The target is a response regulator from Agathobacter: MRVLNIEDDTFKHNDICKALSGCGIKDIEWSNNLADGWKQIKNSIDSNNPYDLIITDMYYPDEPGGREEQSGDVLIDRVIKNKITIPVILCSSVNLKYPEIYGCVYYSRERNWEADMQKLVNSLVAG

The starting nanobody, numbered sequentially along its chain, is: QVQLVESGGGSAQPGGSLRLSCAVSGSTSNIYLMGWFRQAPGKQRELVARILSTGDRTNYADSVKGRFTISRDNGWNTVYLQSNSLKPEDSAVYYCNVRALSESPLDEDTYWGQGTQVTVSS

Predicted starting complex, target first:
């Protein structure tokens, strides 16, 4: 399973990698901004080796080195408008409902968010 | 293939309101994102608000949250910015921005209006 995680916080990225490792997933690519993340998604499709899962935060820069924006909304909108069928999980520090995508994880160090993430990922692998 | 015309700018007193409109003409079926940006003299152009095609999702700059409201009509023919509780710091040229799917797969076209001036007296 190839996973792309779009997240600008290094600690949160590492936490997500650890949770996915608990599901036996080790092929995790990382991008910290919208432009690069979108380019990785396009390249994966163009090379006929698409990601199997996209995990996105809500807040990260539109461009490398930029100010944080609600770029997760724009990423999700692009995926849907381009009819990309890759599942998307929003992993956000705000407890959001996002019915247009595969799932949401409320990320908080005071919760077992790892179990929520692992449940969503295991459901994909099982089919 | 898309043309944008902003209107509704002008002068206001602090605490006042203006309603900006952006009329969109041409091929509108591929539009998925509309927004407003602003640029004050000597500053970089900054996002004010944007509205996405997926759901009723909107994004706002922190400096305008609670004061500004973005909306659109059902056909993507017009996007509005209701600008309340105006401050002198809101004085800028306001630009309409539209993003549409390109004919090239997974590419997009970006369109900008000519801008409309908003001036809030100090």

Every effect reported rests on how a computer model rates a predicted interface, so structures and outcomes alike are computed, not measured.

Trial 1 makes R50S+R57I, which would seem to leave predicted affinity far lower than the starting design's. Both arginines sit in the binder's CDR2. Arg50 forms a salt bridge with target Asp62 and rests against Val74, while Arg57 pairs with target Glu100 and both touches and hydrogen-bonds to Tyr98. Serine and isoleucine cannot supply that positive charge, a likely problem against acidic partners. The variant has no reliable modelled placement, so its contacts are unknown, and the starting design remains the incumbent.

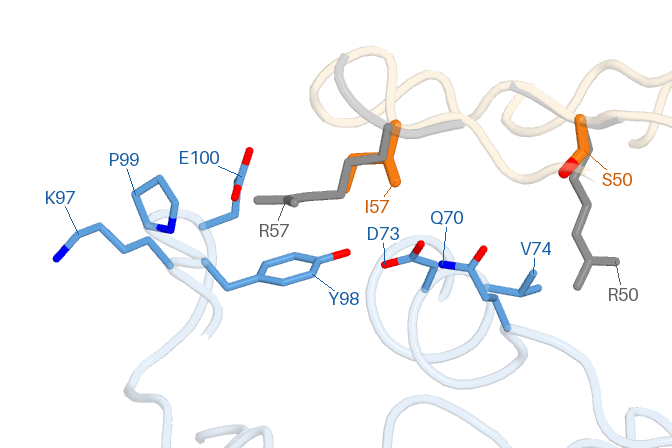
R50S+R57I laid onto the earlier design's pose, with old side chains gray, new ones orange and target residues, including Val74, Tyr98 and Glu100, blue. Throughout, dashed lines are the polar contacts of just the one model drawn; the text goes by what most predictions agree on, which may be fewer bonds.

Trial 2 tests N59K+L106A. Predicted verdict: a large loss. In the incumbent, Asn59 of CDR2 touches target Gln70 and hydrogen-bonds to Asp73, and Leu106 of CDR3 nestles among target Lys42, Ile45, Asn82 and Ile84. Alanine would leave much of that partly hydrophobic patch uncovered, and lysine may be too long to replace the asparagine. The variant cannot be placed with confidence, and either mutation could be responsible.

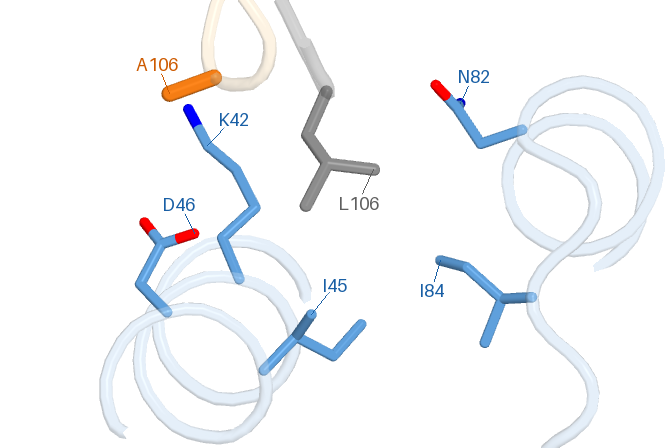
L106A laid onto the earlier design's pose, beside target Lys42, Ile45, Asn82 and Ile84.

In the L33M+S53N variant of trial 3, predicted recognition of the target is poorer. The incumbent's Leu33, in CDR1, leans on target Val74, and its Ser53, in CDR2, hydrogen-bonds to target Asp77 and touches Lys81. Both mutations preserve broad chemical character, yet the modelled arrangement becomes uncertain, suggesting that shape or length matters at one or both positions.

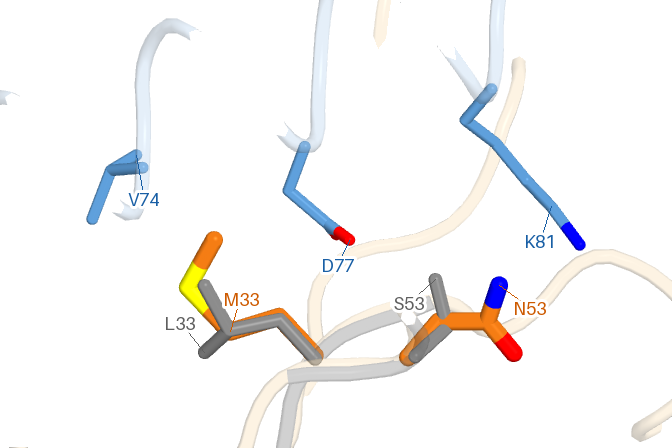
L33M+S53N with target Val74, Asp77 and Lys81.

It would seem that S53H+T54H, in trial 4, leaves computed affinity much lower. Binder Ser53 and Thr54 both hydrogen-bond to target Asp77, with Thr54 adding a backbone hydrogen bond and lying against target Ile80 and Glu100. Two neighboring imidazole rings may crowd this part of CDR2, though there is no dependable model of the complex to confirm it.

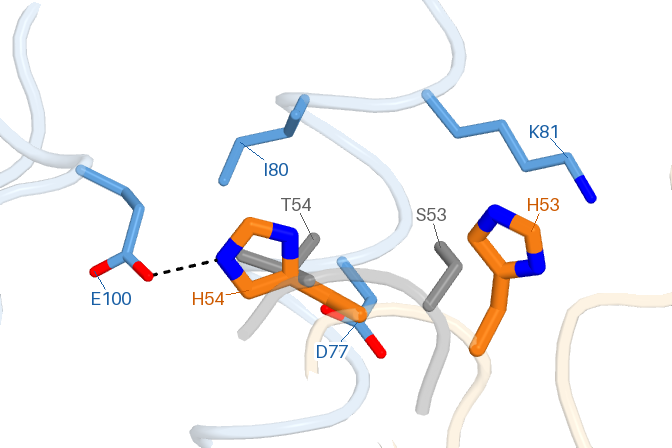
S53H+T54H with target Asp77, Ile80, Lys81 and Glu100.

Trial 5 evaluates R50K+R99K. Computed verdict: a large loss. Binder Arg50 pairs with target Asp62, whereas Arg99, in CDR3, sits close to the like charge of target Arg78. Lysine keeps the charge at both sites, but the binder no longer has a well-defined position. Charge alone is apparently insufficient. Arginine's flat, branched tip may matter at position 50, although this pair of mutations cannot establish that.

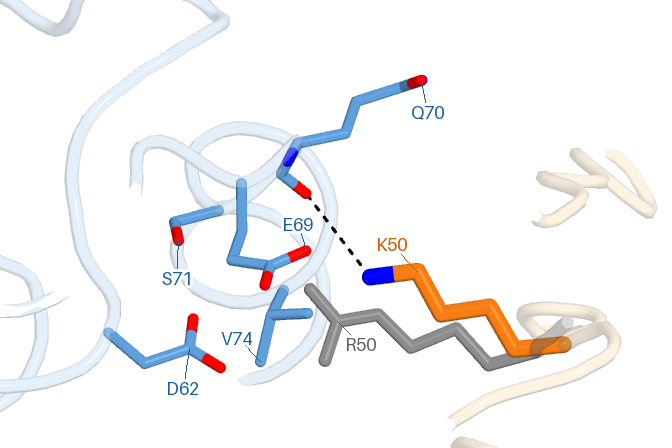
R50K with target Asp62, Glu69, Gln70, Ser71 and Val74.

With P105Y, in trial 6, modelled recognition is intact, about level with the incumbent's. Pro105 in the binder's CDR3 has no consistent target contact, and tyrosine only grazes target Lys42 and Asp46. Elsewhere, binder Thr54 loses its contact with target Ile80. The ring seems to find little to do at this edge of the interface, and the mutation is not kept.

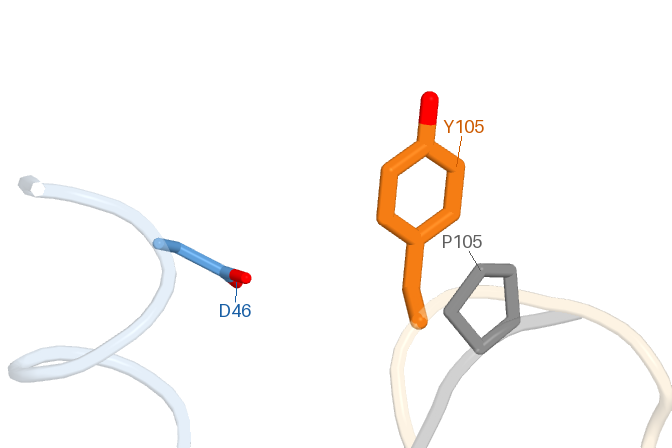
P105Y with target Asp46.

Trial 7 introduces T54I, which appears to leave predicted affinity far higher. Binder position 54 gives up its side-chain hydrogen bond to target Asp77 but keeps the backbone one, and isoleucine lies against Asp77 as well as target Ile80 and Glu100. Framework Leu47 also gains a contact with target Glu69. Isoleucine is β-branched like threonine, so it plausibly preserves the loop's shape while offering more nonpolar surface, apparently worth more than the hydroxyl. This variant becomes the incumbent.

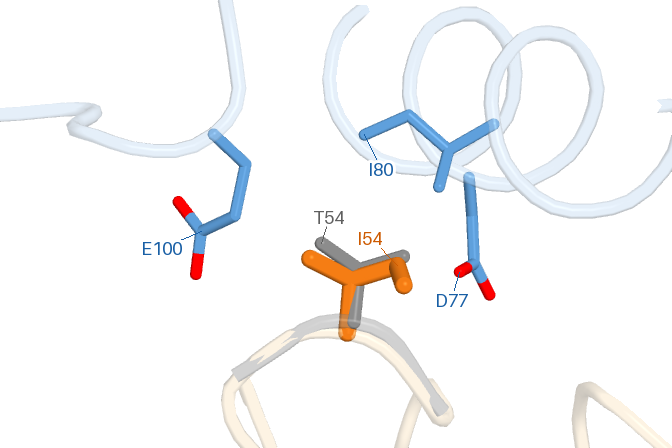
T54I with target Asp77, Ile80 and Glu100.

Trial 8 tests R50I+E108Q. Modelled verdict: a heavy loss. The incumbent has salt bridges from Arg50 to target Asp62 and from CDR3's Glu108 to target Arg78. Both replacements are neutral, and no trustworthy arrangement of the complex emerges. Lost charge pairing is a reasonable explanation, but the cost cannot be divided between the sites.

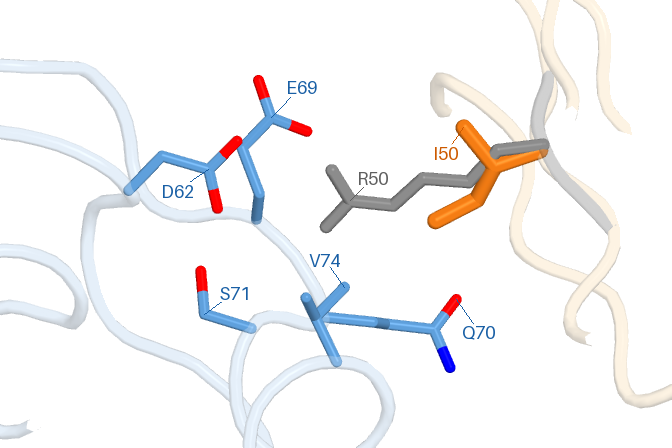
R50I laid onto the earlier design's pose, near target Asp62, Ser71 and Val74.

In the R99E+P105Y variant of trial 9, predicted recognition is better. The incumbent's Arg99 by now pairs with target Asp62 but still lies near target Arg78. Glutamate gives up the former contact and turns the like-charge encounter into a salt bridge with Arg78. Binder Tyr105 only brushes target Ile45. Meanwhile, target Trp38 gains a hydrogen bond to binder Glu108 and loses a backbone one to binder Leu106. Since P105Y alone is neutral in trial 6, the charge reversal is the likelier cause, though that comparison uses an earlier design. Both mutations carry forward.

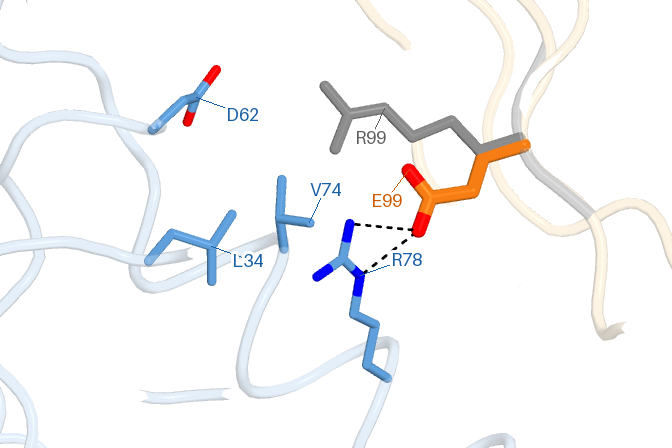
R99E with target Leu34, Asp62, Val74 and Arg78.

It would seem that S102G, in trial 10, leaves expected affinity about where it was. Neither serine nor glycine at this CDR3 position makes a lasting contact with the target, and any added backbone freedom has no evident effect. The incumbent keeps Ser102.

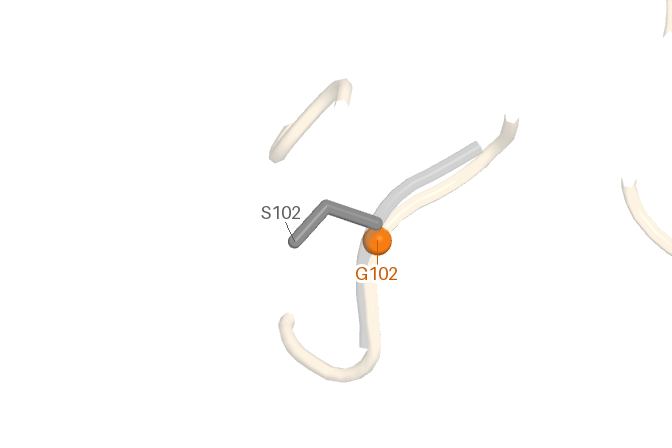
S102G, with no target residue close enough to be drawn.

Trial 11 examines S53G. Predicted verdict: a loss. In the incumbent, Ser53 holds target Asp77 through both backbone and side-chain hydrogen bonds. Glycine retains neither and makes only glancing contact with that aspartate. This single mutation suggests that serine contributes its hydroxyl and may also help keep the backbone in position.

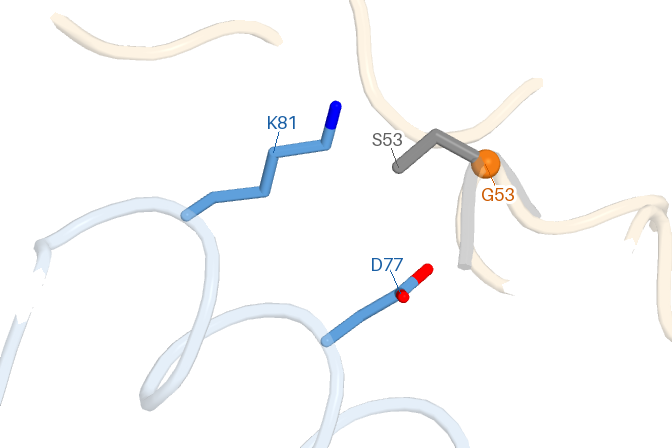
S53G with target Asp77 and Lys81.

For the R50K+Y105A variant of trial 12, computed recognition is far poorer. Binder Arg50 engages target Asp62 and Val74, while Tyr105 scarcely reaches target Ile45. The variant's placement is too uncertain to read new contacts. Suspicion falls on R50K, since it alters the more involved residue and also appears in trial 5, but neither trial tests it alone.

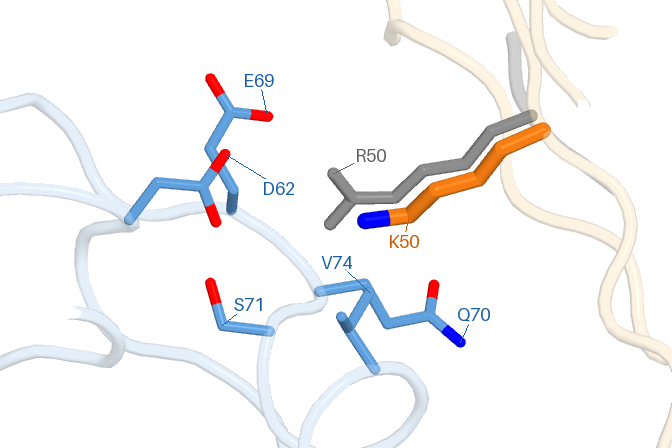
R50K beside target Asp62, Gln70 and Val74.

Trial 13 makes S53Y, which would seem to leave predicted affinity lower. The binder's tyrosine keeps the backbone hydrogen bond to target Asp77 and leans on target Lys81, but the side-chain hydrogen bond disappears. Its hydroxyl probably sits too far from the backbone to stand in for serine's, and the added packing does not appear to compensate.

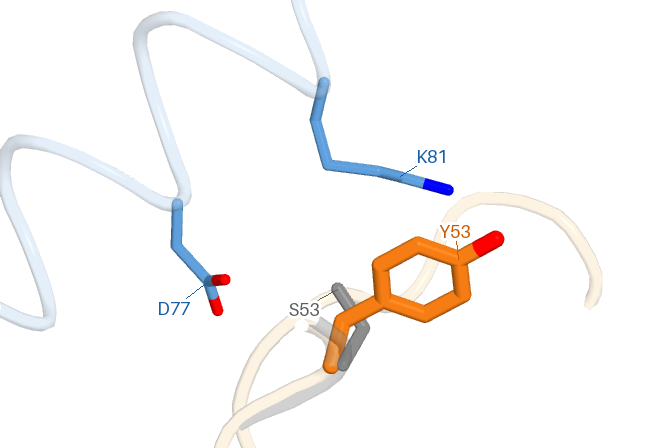
S53Y with target Asp77 and Lys81.

Trial 14 tests S53R+Y105P. Computed verdict: a large loss. The mutations remove the binder serine that holds target Asp77 and restore proline at a position with only marginal contact. Arginine could in principle pair with the aspartate, but it is long and would bring positive charge near target Lys81. With no convincing placement and two simultaneous mutations, that explanation remains tentative.

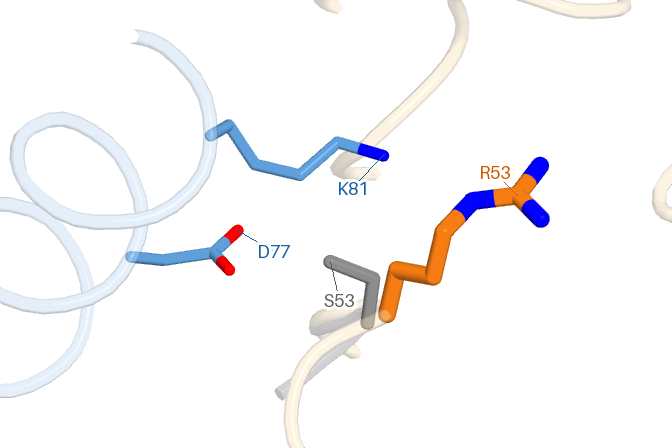
S53R with target Asp77 and Lys81.

In the S104R+L106I variant of trial 15, modelled recognition is better. Position 104 in CDR3 makes no consistent target contact as either serine or arginine. Binder Ile106 keeps leucine's contacts with target Lys42, Ile45 and Ile84 and exchanges Asn82 for Trp38, while binder Leu101 takes up the contact with Asn82. The different branching may fit this patch more closely, although an indirect contribution from Arg104 cannot be excluded. Both mutations enter the incumbent.

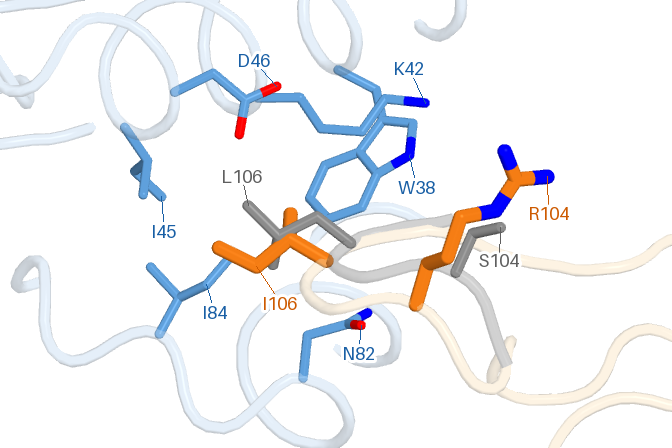
S104R+L106I with target Trp38, Lys42, Ile45, Asn82 and Ile84.

It appears that Y105T+I106L, in trial 16, leaves predicted affinity lower. Binder Tyr105 lightly touches target Asn82, and threonine has no stable contact. Leucine at 106 retains target Lys42 and Ile45 but loses Trp38 and Ile84, and binder Leu101 lets go of Asn82. The decline occurs with Arg104 still present, which supports a preference for isoleucine at 106, though Y105T may share the responsibility.

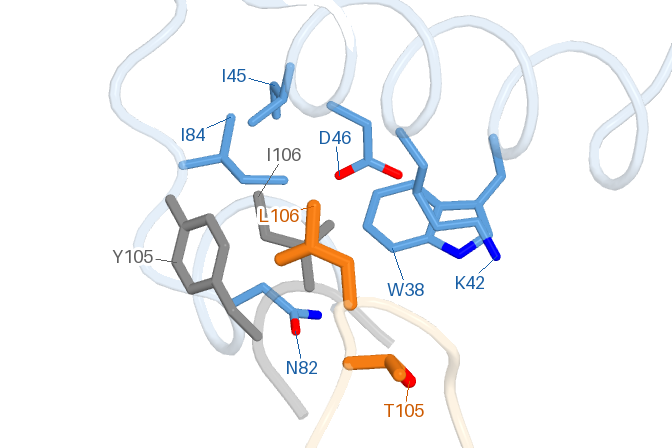
Y105T+I106L with target Trp38, Lys42, Ile45, Asn82 and Ile84.

Trial 17 evaluates S53D+I54Y. Predicted verdict: a large loss. Binder Asp53 gains packing and a salt bridge with target Lys81 and keeps the backbone hydrogen bond to Asp77, but loses the side-chain one. Binder Tyr54 touches target Ile80, Lys81 and Glu100 while giving up isoleucine's backbone hydrogen bond and packing with Asp77. Binder Arg57 gains a hydrogen bond to target Tyr98. The new contacts seem unable to offset those lost at Asp77, which may also repel the introduced carboxylate.

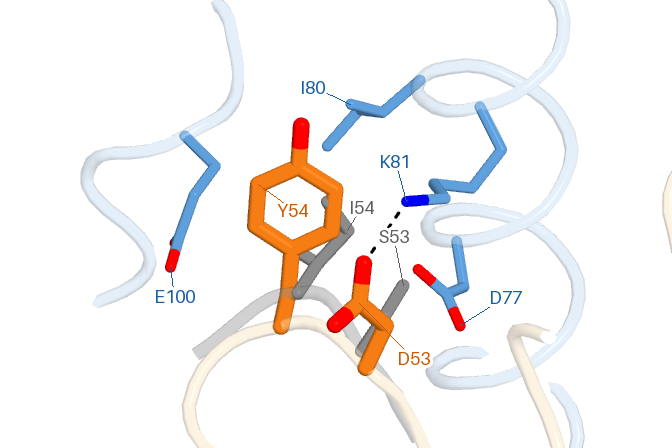
S53D+I54Y with target Asp77, Ile80, Lys81 and Glu100.

The best design overall comes from trial 15 and carries T54I+R99E+S104R+P105Y+L106I. Its interface is confidently modelled, and it is predicted to bind far better than the start: QVQLVESGGGSAQPGGSLRLSCAVSGSTSNIYLMGWFRQAPGKQRELVARILSIGDRTNYADSVKGRFTISRDNGWNTVYLQSNSLKPEDSAVYYCNVEALSERYIDEDTYWGQGTQVTVSS

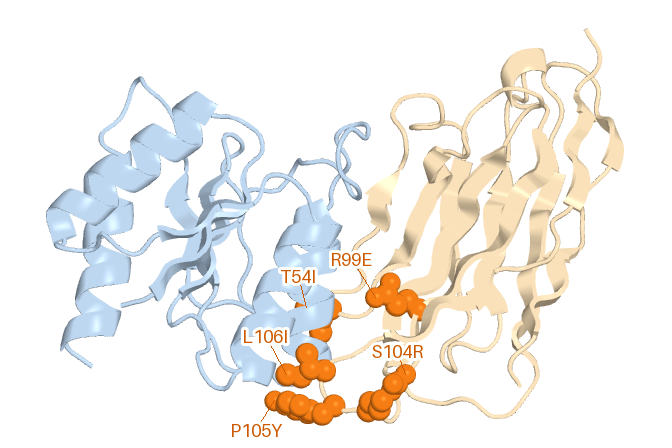
The whole final complex, with the target pale blue, the binder pale orange and side chains that differ from the start as orange spheres.

The predictions favor a CDR2 fitted closely around target Asp77, with a small hydroxyl-bearing serine at 53, a branched hydrophobic isoleucine at 54 and backbone hydrogen bonds at both. These preferences have the firmest support, coming from single mutations. The nearby acidic surface is met by binder Arg50 at target Asp62, Arg57 at target Glu100 and Asn59 at target Asp73. Every variant lacking Arg50 fares far worse, although each carries a second mutation. Binder Leu33 and Leu52 supply nonpolar cover for target Val74, and binder Tyr32 lies against target Arg78 and Lys81.

In CDR3, the predictions favor acidic side chains facing the target's basic ones. Binder Glu99 pairs with target Arg78, and binder Asp107 and Glu108 both pair with target Lys42 in the final model. Position 106 appears to want a hydrophobic side chain, preferably isoleucine, against target Trp38, Ile45 and Ile84. Binder positions 102, 104 and 105 make little direct contact and look more open to variation. The predictions argue against replacing Ser53, putting bulky rings at 53 or 54, shrinking residue 106, placing positive charge beside target Arg78, or assuming that lysine can substitute for Arg50.